# Design review: a minibinder against cyclo(L-leucyl-L-leucyl) synthase

The starting design is an 89-residue minibinder that lays its strands across helices and loops of cyclo(L-leucyl-L-leucyl) synthase from Corynebacterium jeikeium.

Target sequence: MGESKQEHLIVGVSPFNPRFTPEWLSSAFQWGAERFNTVDVLHPGEISMSLLTSTGTPLGRAKRKVRQQCNRDMRNVEHALEISGIKLGRGKPVLISDYLQTQSYQCRRRSVIAEFQNNQIFQDACRAMSRAACQSRLRVTNVNIEPDIETAVKYIFDELPAYTHCSDLFEYETAALGYPTEWPIGKLIESGLTSLERDPNSSFIVIDFEKELIDD

Starting binder: MELEVKIVVYEAKNGIYIVFFFPIDKKSGKVKYAEVFYIRADGEANKIDIKNAKTPEEVAKEFLKEFEKKEGKSLEGNIDIEEILEKLK

Co-folded model of the target and the binder:
């Protein structure tokens, strides 16, 4: 009686991040298939508009740009599936935007907002992450304005429930969310320095092709 | 042994954000294994593990050395280590 593979890996894809090439995704899918029974993809869908509007893009244009980016990301995922020969367990990427308005997702989002309001360390980390993302965006677009950090942090409120509750919110019995790097806000939660809970059936792992998975 | 994780979020003068995770032994005050995240100006978050430091000051100094190795540029002059240590109190 040996330990079975973990059941489900969900590979997180960030829009506007050039790391998520078909080649990287293909490697991640193969890495996942060796270690998990199923591999899926998580993508924010159209929720990343807050980053664009916080950096000066009018809402209508932001919607179009995010849609265009989502389409490019989906094509990259399709190419990676072709290269790797892997089939997604759900047949298509799971989109945060499809679940955002559900009662359970909004319940978790409200908890994140409450924590932001009541925990200075969490607030500082969220603002730091948001400012860095905005400054990166402004550099790429060659726009010289002061970003609206309070609007930008809303993207964290939309994403964080997926980090802590991917199994529950996206209807997996158990699931690991995989990403190429650790996330400082996730580390705050894992360190017990927030009141935010993690679904015990949800985990986060770093996809590192040169390292074995390490469980605590 | 009992560990307390303390966190310092620090904005360097050049706009890089650093998040220090200090697991500190409550009795001795020594650091056991520090994780330091930083967010580059391009928005990418990275992590440096600090294994060879015994105090928060040594963690910060070792982070500066490791950052320079990894990024090819120095943060010296952009970080006030005393300010980081004051935030731990």
């Amino acid at each position: 009686m040996g330990e079975s593979k973990q059941e489900h890996l969900i590979v997180g894809v960030s829009p506007f991040n050039p790391r998520f090439t078909p080649e990287w995704l293909s490697s991640a899918f193969q890495w996942g298939a060796e270690r998990f029974n199923t591999v899926d993809v998580l993508h924010p869908g159209e929720i990343s508009m807050s980053l664009l509007t916080s950096t000066g893009t009018p809402l209508g244009r932001a919607k179009r740009k995010v849609r265009q980016q989502c389409n490019r990301d989906m094509r990259n995922v399709e190419h990676a599936l072709e290269i790797s020969g892997i089939k997604l367990g759900r047949g298509k990427p799971v989109l945060i935007s499809d679940y955002l308005q559900t009662q359970s997702y909004q319940c978790r989002r409200r908890s994140v907002i409450a924590e932001f309001q009541n925990n200075q360390i969490f607030q500082d980390a969220c603002r730091a992450m948001s400012r860095a993302a905005c400054q990166s965006r402004l550099r790429v677009t060659n726009v010289n304005i002061e970003p609206d950090i309070e609007t930008a942090v809303k993207y964290i409120f939309d994403e964080l429930p997926a980090y802590t509750h991917c199994s529950d919110l996206f209807e997996y019995e158990t699931a690991a969310l995989g990403y190429p790097t650790e996330w400082p806000i996730g580390k705050l939660i894992e360190s017990g320095l927030t009141s935010l809970e993690r679904d015990p059936n949800s985990s986060f792992i770093v996809i590192d092709f040169e390292k074995e998975l390490i469980d605590d | 042994m009992e560990l307390e994780v303390k966190i310092v979020v620090y904005e360097a003068k050049n706009g890089i954000y650093i998040v220090f995770f200090f697991p500190i032994d409550k009795k001795s005050g020594k650091v056991k294994y520090a994780e330091v995240f930083y967010i580059r100006a391009d928005g990418e978050a990275n992590k440096i593990d600090i294994k060879n430091a015994k105090t928060p000051e040594e963690v910060a100094k070792e982070f500066l050395k490791e950052f320079e190795k990894k990024e090819g540029k120095s943060l010296e002059g952009n970080i006030d280590i005393e300010e980081i240590l004051e935030k731990l109190k």

Binder I7, V9, Y17, F21 and I39 rest on the target helices, while F37 lies against target E182, P184 and K187. Binder E35, E44 and K47 form salt bridges with target K187, R19 and E182, respectively.

All structures and outcomes here are computed predictions, not laboratory measurements. Each candidate is built on and compared with the incumbent, the best design so far. Replacements always refer to the binder.

## The strands and loop near target R19, S136 and P184

With F37->M and A45->N, predicted affinity falls. In the incumbent, F37 covers target P184 and its neighbours, and A45 grazes T181 and P184. The candidate cannot be placed reliably on the target, so there are no new contacts to explain the loss. The starting design stays.

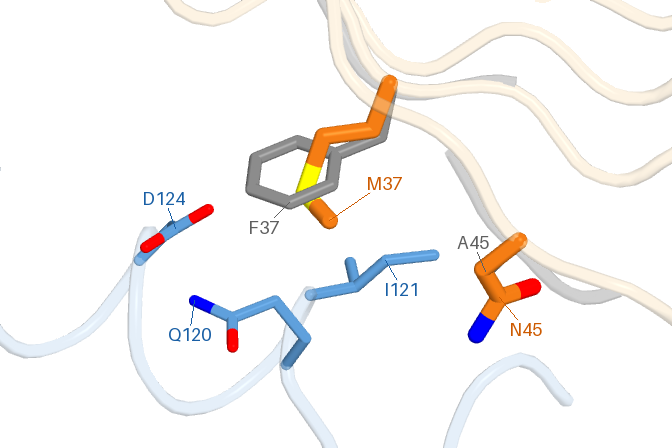
F37->M and A45->N with target Q120, I121 and D124, the old binder overlaid on the new pose; old side chains are gray, new ones orange and target residues blue. Each close-up shows one of several predicted models, with close polar atoms joined by dashes; some don't hold up in repeat predictions, and the text doesn't count them.

Y17->S with E44->N leaves computed binding about level. Serine gives up the tyrosine's packing on target A128 and R131, and asparagine trades a salt bridge with target R19 for a hydrogen bond to N17. New contacts elsewhere, including a salt bridge from binder E11 to target R131, may compensate. Neither replacement is kept.

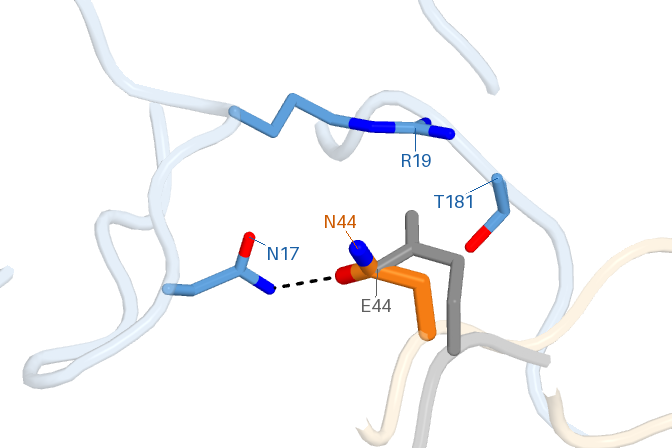
E44->N with target N17, R19 and T181.

The pair A41->E and D42->N is expected to enhance affinity slightly. Where alanine only brushes the target helix, E41 lies against R139 and makes backbone hydrogen bonds to S136 and R139. Binder position 42 keeps its backbone bond to target S136. A longer, acidic side chain plausibly suits the nearby arginine, though the replacements are not tested separately. This candidate becomes the incumbent.

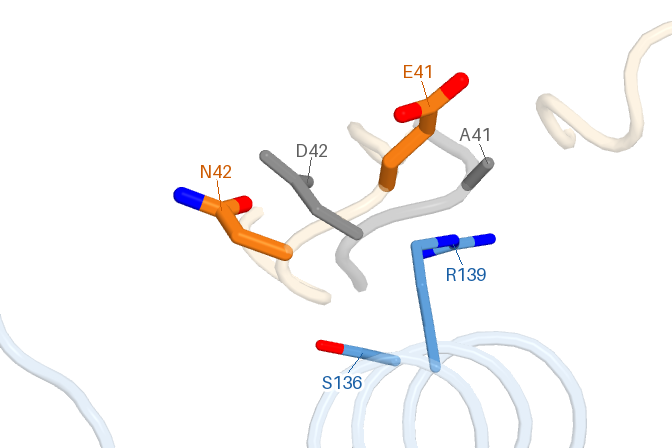
A41->E and D42->N with target S136 and R139.

## The sheet over the target helices and adjoining loops

V19->F together with P23->H is predicted to strengthen binding greatly. Neither old residue has a steady target contact. The new phenylalanine reaches target A125, A128, M129 and P184, while the histidine just skims K187.

The ring probably fills a nonpolar patch that valine is too short to reach. Removing proline may also help, since it fits poorly in most strands, and the two effects cannot be separated. Binder E35 also no longer sits close to the like-charged target E182. Both replacements carry forward.

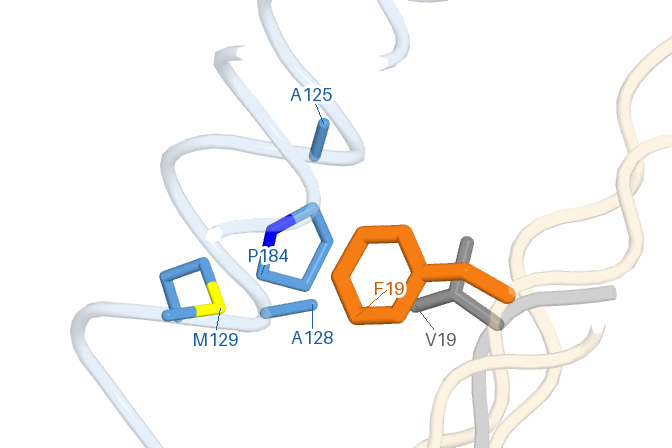
V19->F with target A125, A128, M129 and P184.

After I7->A and E44->D, computed binding goes up slightly. Alanine largely withdraws from target I121, L188 and L193, although binder V9 now reaches I121. Aspartate retains the salt bridge to target R19 and the contact with T181, but loses a hydrogen bond to N17. These contacts do not explain the gain. The candidate is the new incumbent.

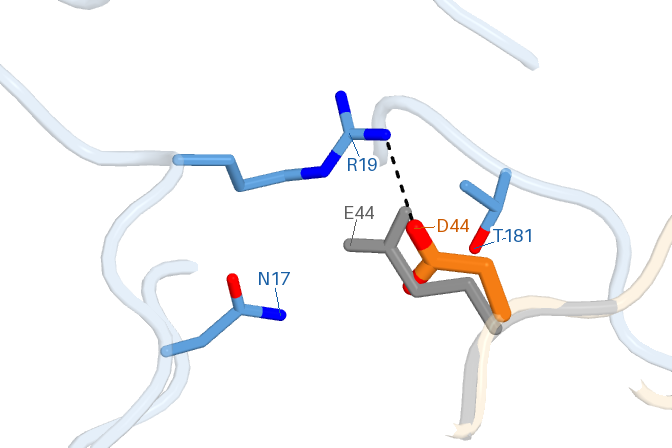
E44->D with target N17, R19 and T181.

A7->L and V9->I make little difference to predicted affinity. Leucine restores packing on target I121, L188 and L193, and isoleucine meets the same residues as valine. Extra nonpolar bulk appears to add little here, and the incumbent stands.

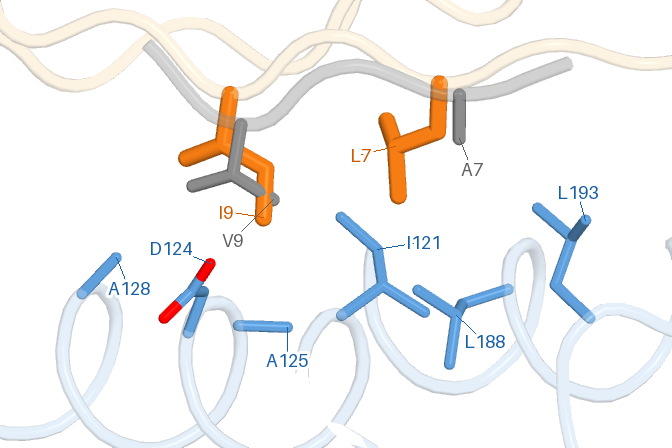
A7->L and V9->I with target I121, D124, A125, A128, L188 and L193.

The candidate carrying F19->Y and F37->K is far inferior by the score. The incumbent's two phenylalanines both lean on target P184, with binder F19 also covering target A125 and M129. Without them, no dependable pose emerges. Burying a hydroxyl in that patch could be costly, as could placing lysine near target K187, but neither cause is isolated. The pair is dropped.

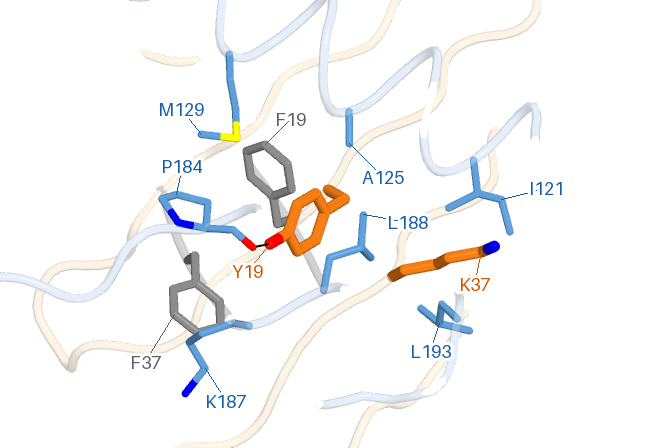
F19->Y and F37->K with target I121, A125, M129, P184, K187, L188 and L193.

## The fourth strand, its loop and the first strand

Predicted affinity holds roughly steady with N42->D and D44->E. The backbone bond from binder position 42 to target S136 persists, as expected of a contact that needs no particular side chain. Either acid at binder position 44 pairs with target R19 and touches T181. The incumbent remains.

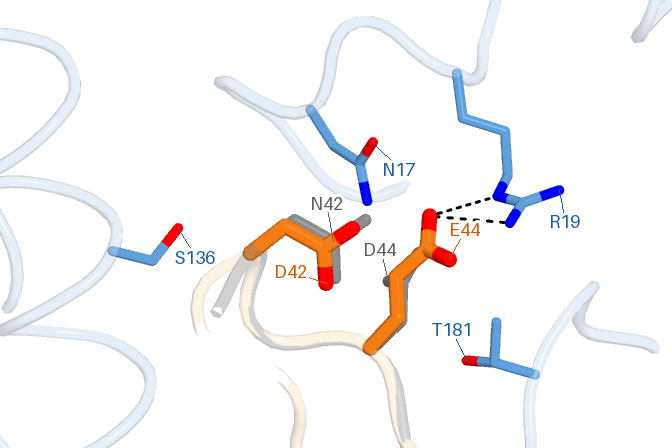
N42->D and D44->E with target N17, R19, S136 and T181.

Combining V9->I with D44->E leaves computed binding essentially unchanged. Isoleucine matches valine's contacts with target I121, D124 and A125. The longer glutamate adds a hydrogen bond to target N17, perhaps worth little in competition with water. Neither is adopted.

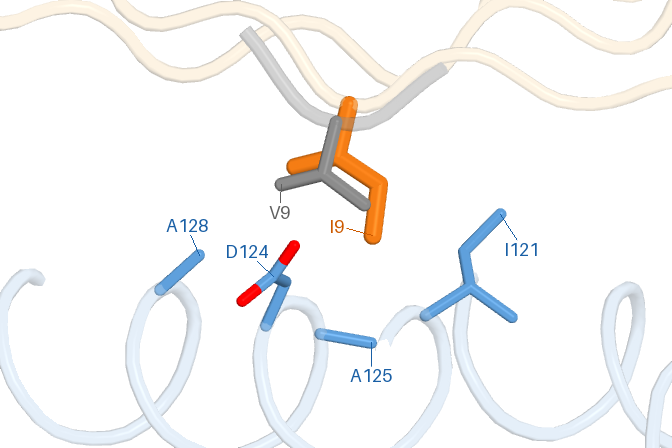
V9->I with target I121, D124, A125 and A128.

V9->Q with A45->H is expected to reduce affinity sharply. Glutamine exchanges valine's packing on target I121 and A125 for hydrogen bonds to the backbone of D124 and A125. Histidine adds contacts with target M129, T181 and W183, but alanine's backbone-to-backbone bond with E182 gives way to a side-chain bond.

Polar groups may be costly to bury here, and the larger histidine may displace the strand. Consistent with a shift, binder E41 and D44 lose their packing on target R139 and T181. The incumbent is retained.

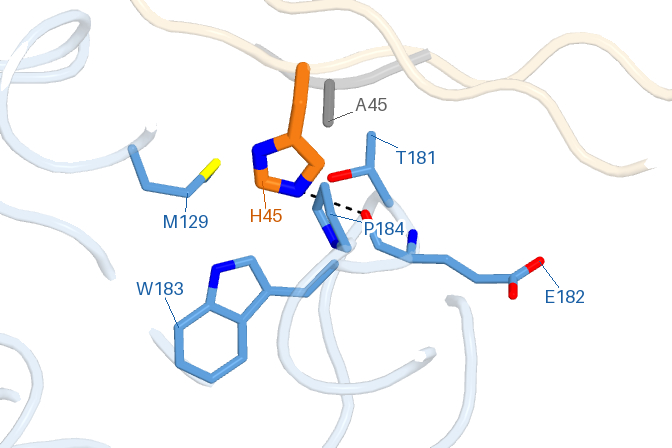
A45->H with target M129, T181, E182, W183 and P184.

## Across the sheet, from target I121 to L193

G15->Y plus H23->W is about even with the incumbent by the score. Glycine lightly touches target Q135, whereas tyrosine finds no steady partner. Tryptophan lies more fully on target K187 than histidine does, but binder E41 loses its packing on target R139, possibly offsetting this. Neither ring is kept.

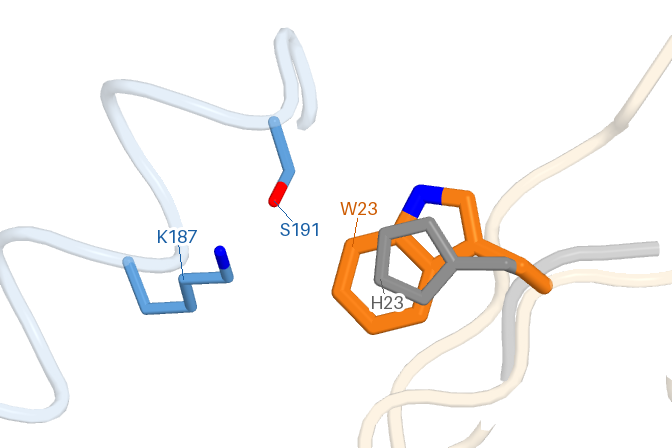
H23->W with target K187 and S191.

With V9->N and A45->H, computed binding goes down steeply. Asparagine bonds to the backbone of target I121 and retains only A125 among valine's packing partners. Histidine again contacts target T181 and W183 at the expense of the backbone pairing with E182, and binder E35 sits close to that acid. Both histidine candidates also make binder position 9 polar, so either change could be responsible. The incumbent stays.

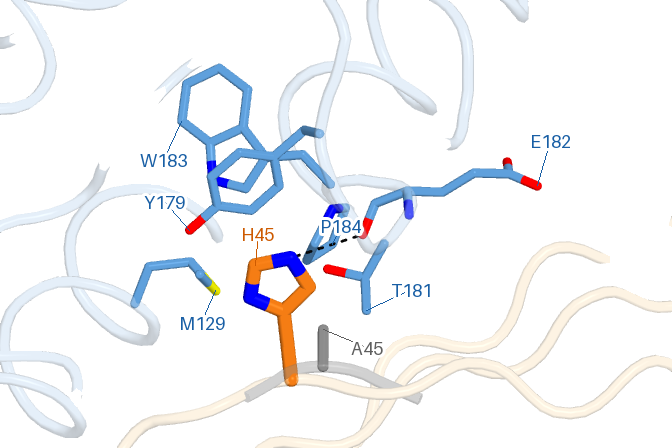
A45->H with target M129, Y179, T181, E182, W183 and P184.

The combination of V5->Y and F21->M is predicted to weaken binding. Tyrosine keeps valine's contact with target S191 and adds L193, while methionine holds target K187 and L188 but loses L193. A flexible chain may cover these leucines less well than a ring, or the tyrosine may fit poorly. Both are set aside.

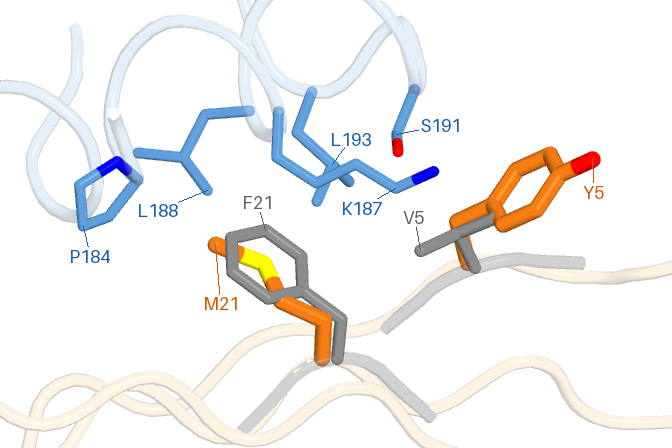
V5->Y and F21->M with target P184, K187, L188, S191 and L193.

For F37->Q and N42->W, predicted affinity barely moves. Glutamine stays against target E182 and P184 but loses K187. Tryptophan preserves the backbone bond to target S136 and spreads over F16, N17, P18, R137 and V140. That added surface may balance a loss at binder position 37, or both replacements may be neutral. The incumbent is unchanged.

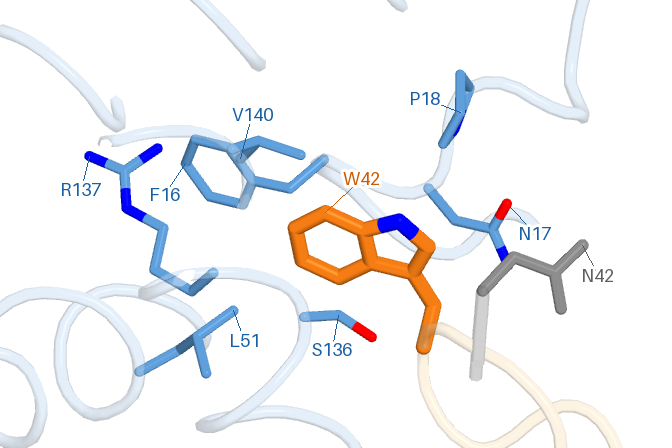
N42->W with target F16, N17, P18, L51, S136, R137 and V140, the old binder overlaid on the new pose.

## The whole interface

The best design carries I7->A, V19->F, P23->H, A41->E, D42->N and E44->D. Its interface is modelled with confidence, and its predicted affinity is far above that of the start.

Final binder: MELEVKAVVYEAKNGIYIFFFFHIDKKSGKVKYAEVFYIRENGDANKIDIKNAKTPEEVAKEFLKEFEKKEGKSLEGNIDIEEILEKLK

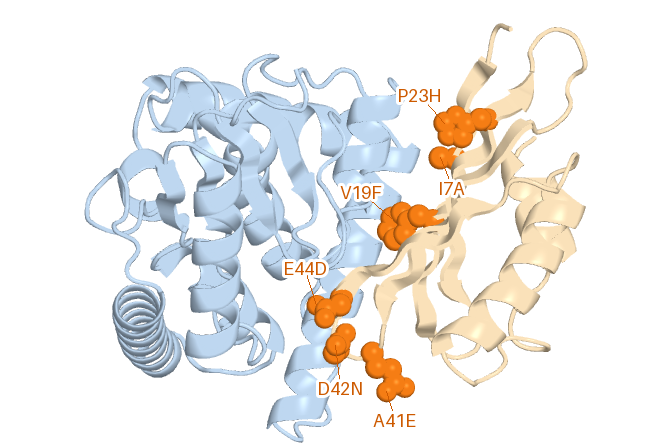
The final complex, with the target pale blue, the binder pale orange and side chains that differ from the start as orange spheres.

The predictions favor a nonpolar sheet face, with binder F19 over target A125, M129 and P184, binder F21 over target L188 and L193, and valine or isoleucine at binder position 9. Phenylalanine is the safer choice at 37, although glutamine is tolerated alongside W42. Position 7 needs little bulk. Around this core, they favor binder E41 against target R139, a backbone bond from position 42 to target S136, either acid at 44 facing target R19, and a small alanine at 45 beside target E182.

Because replacements come in pairs, the warnings apply to combinations. The predictions disfavor a polar residue at binder position 9 with histidine at 45, Y19 with K37, M37 with N45, and Y5 with M21.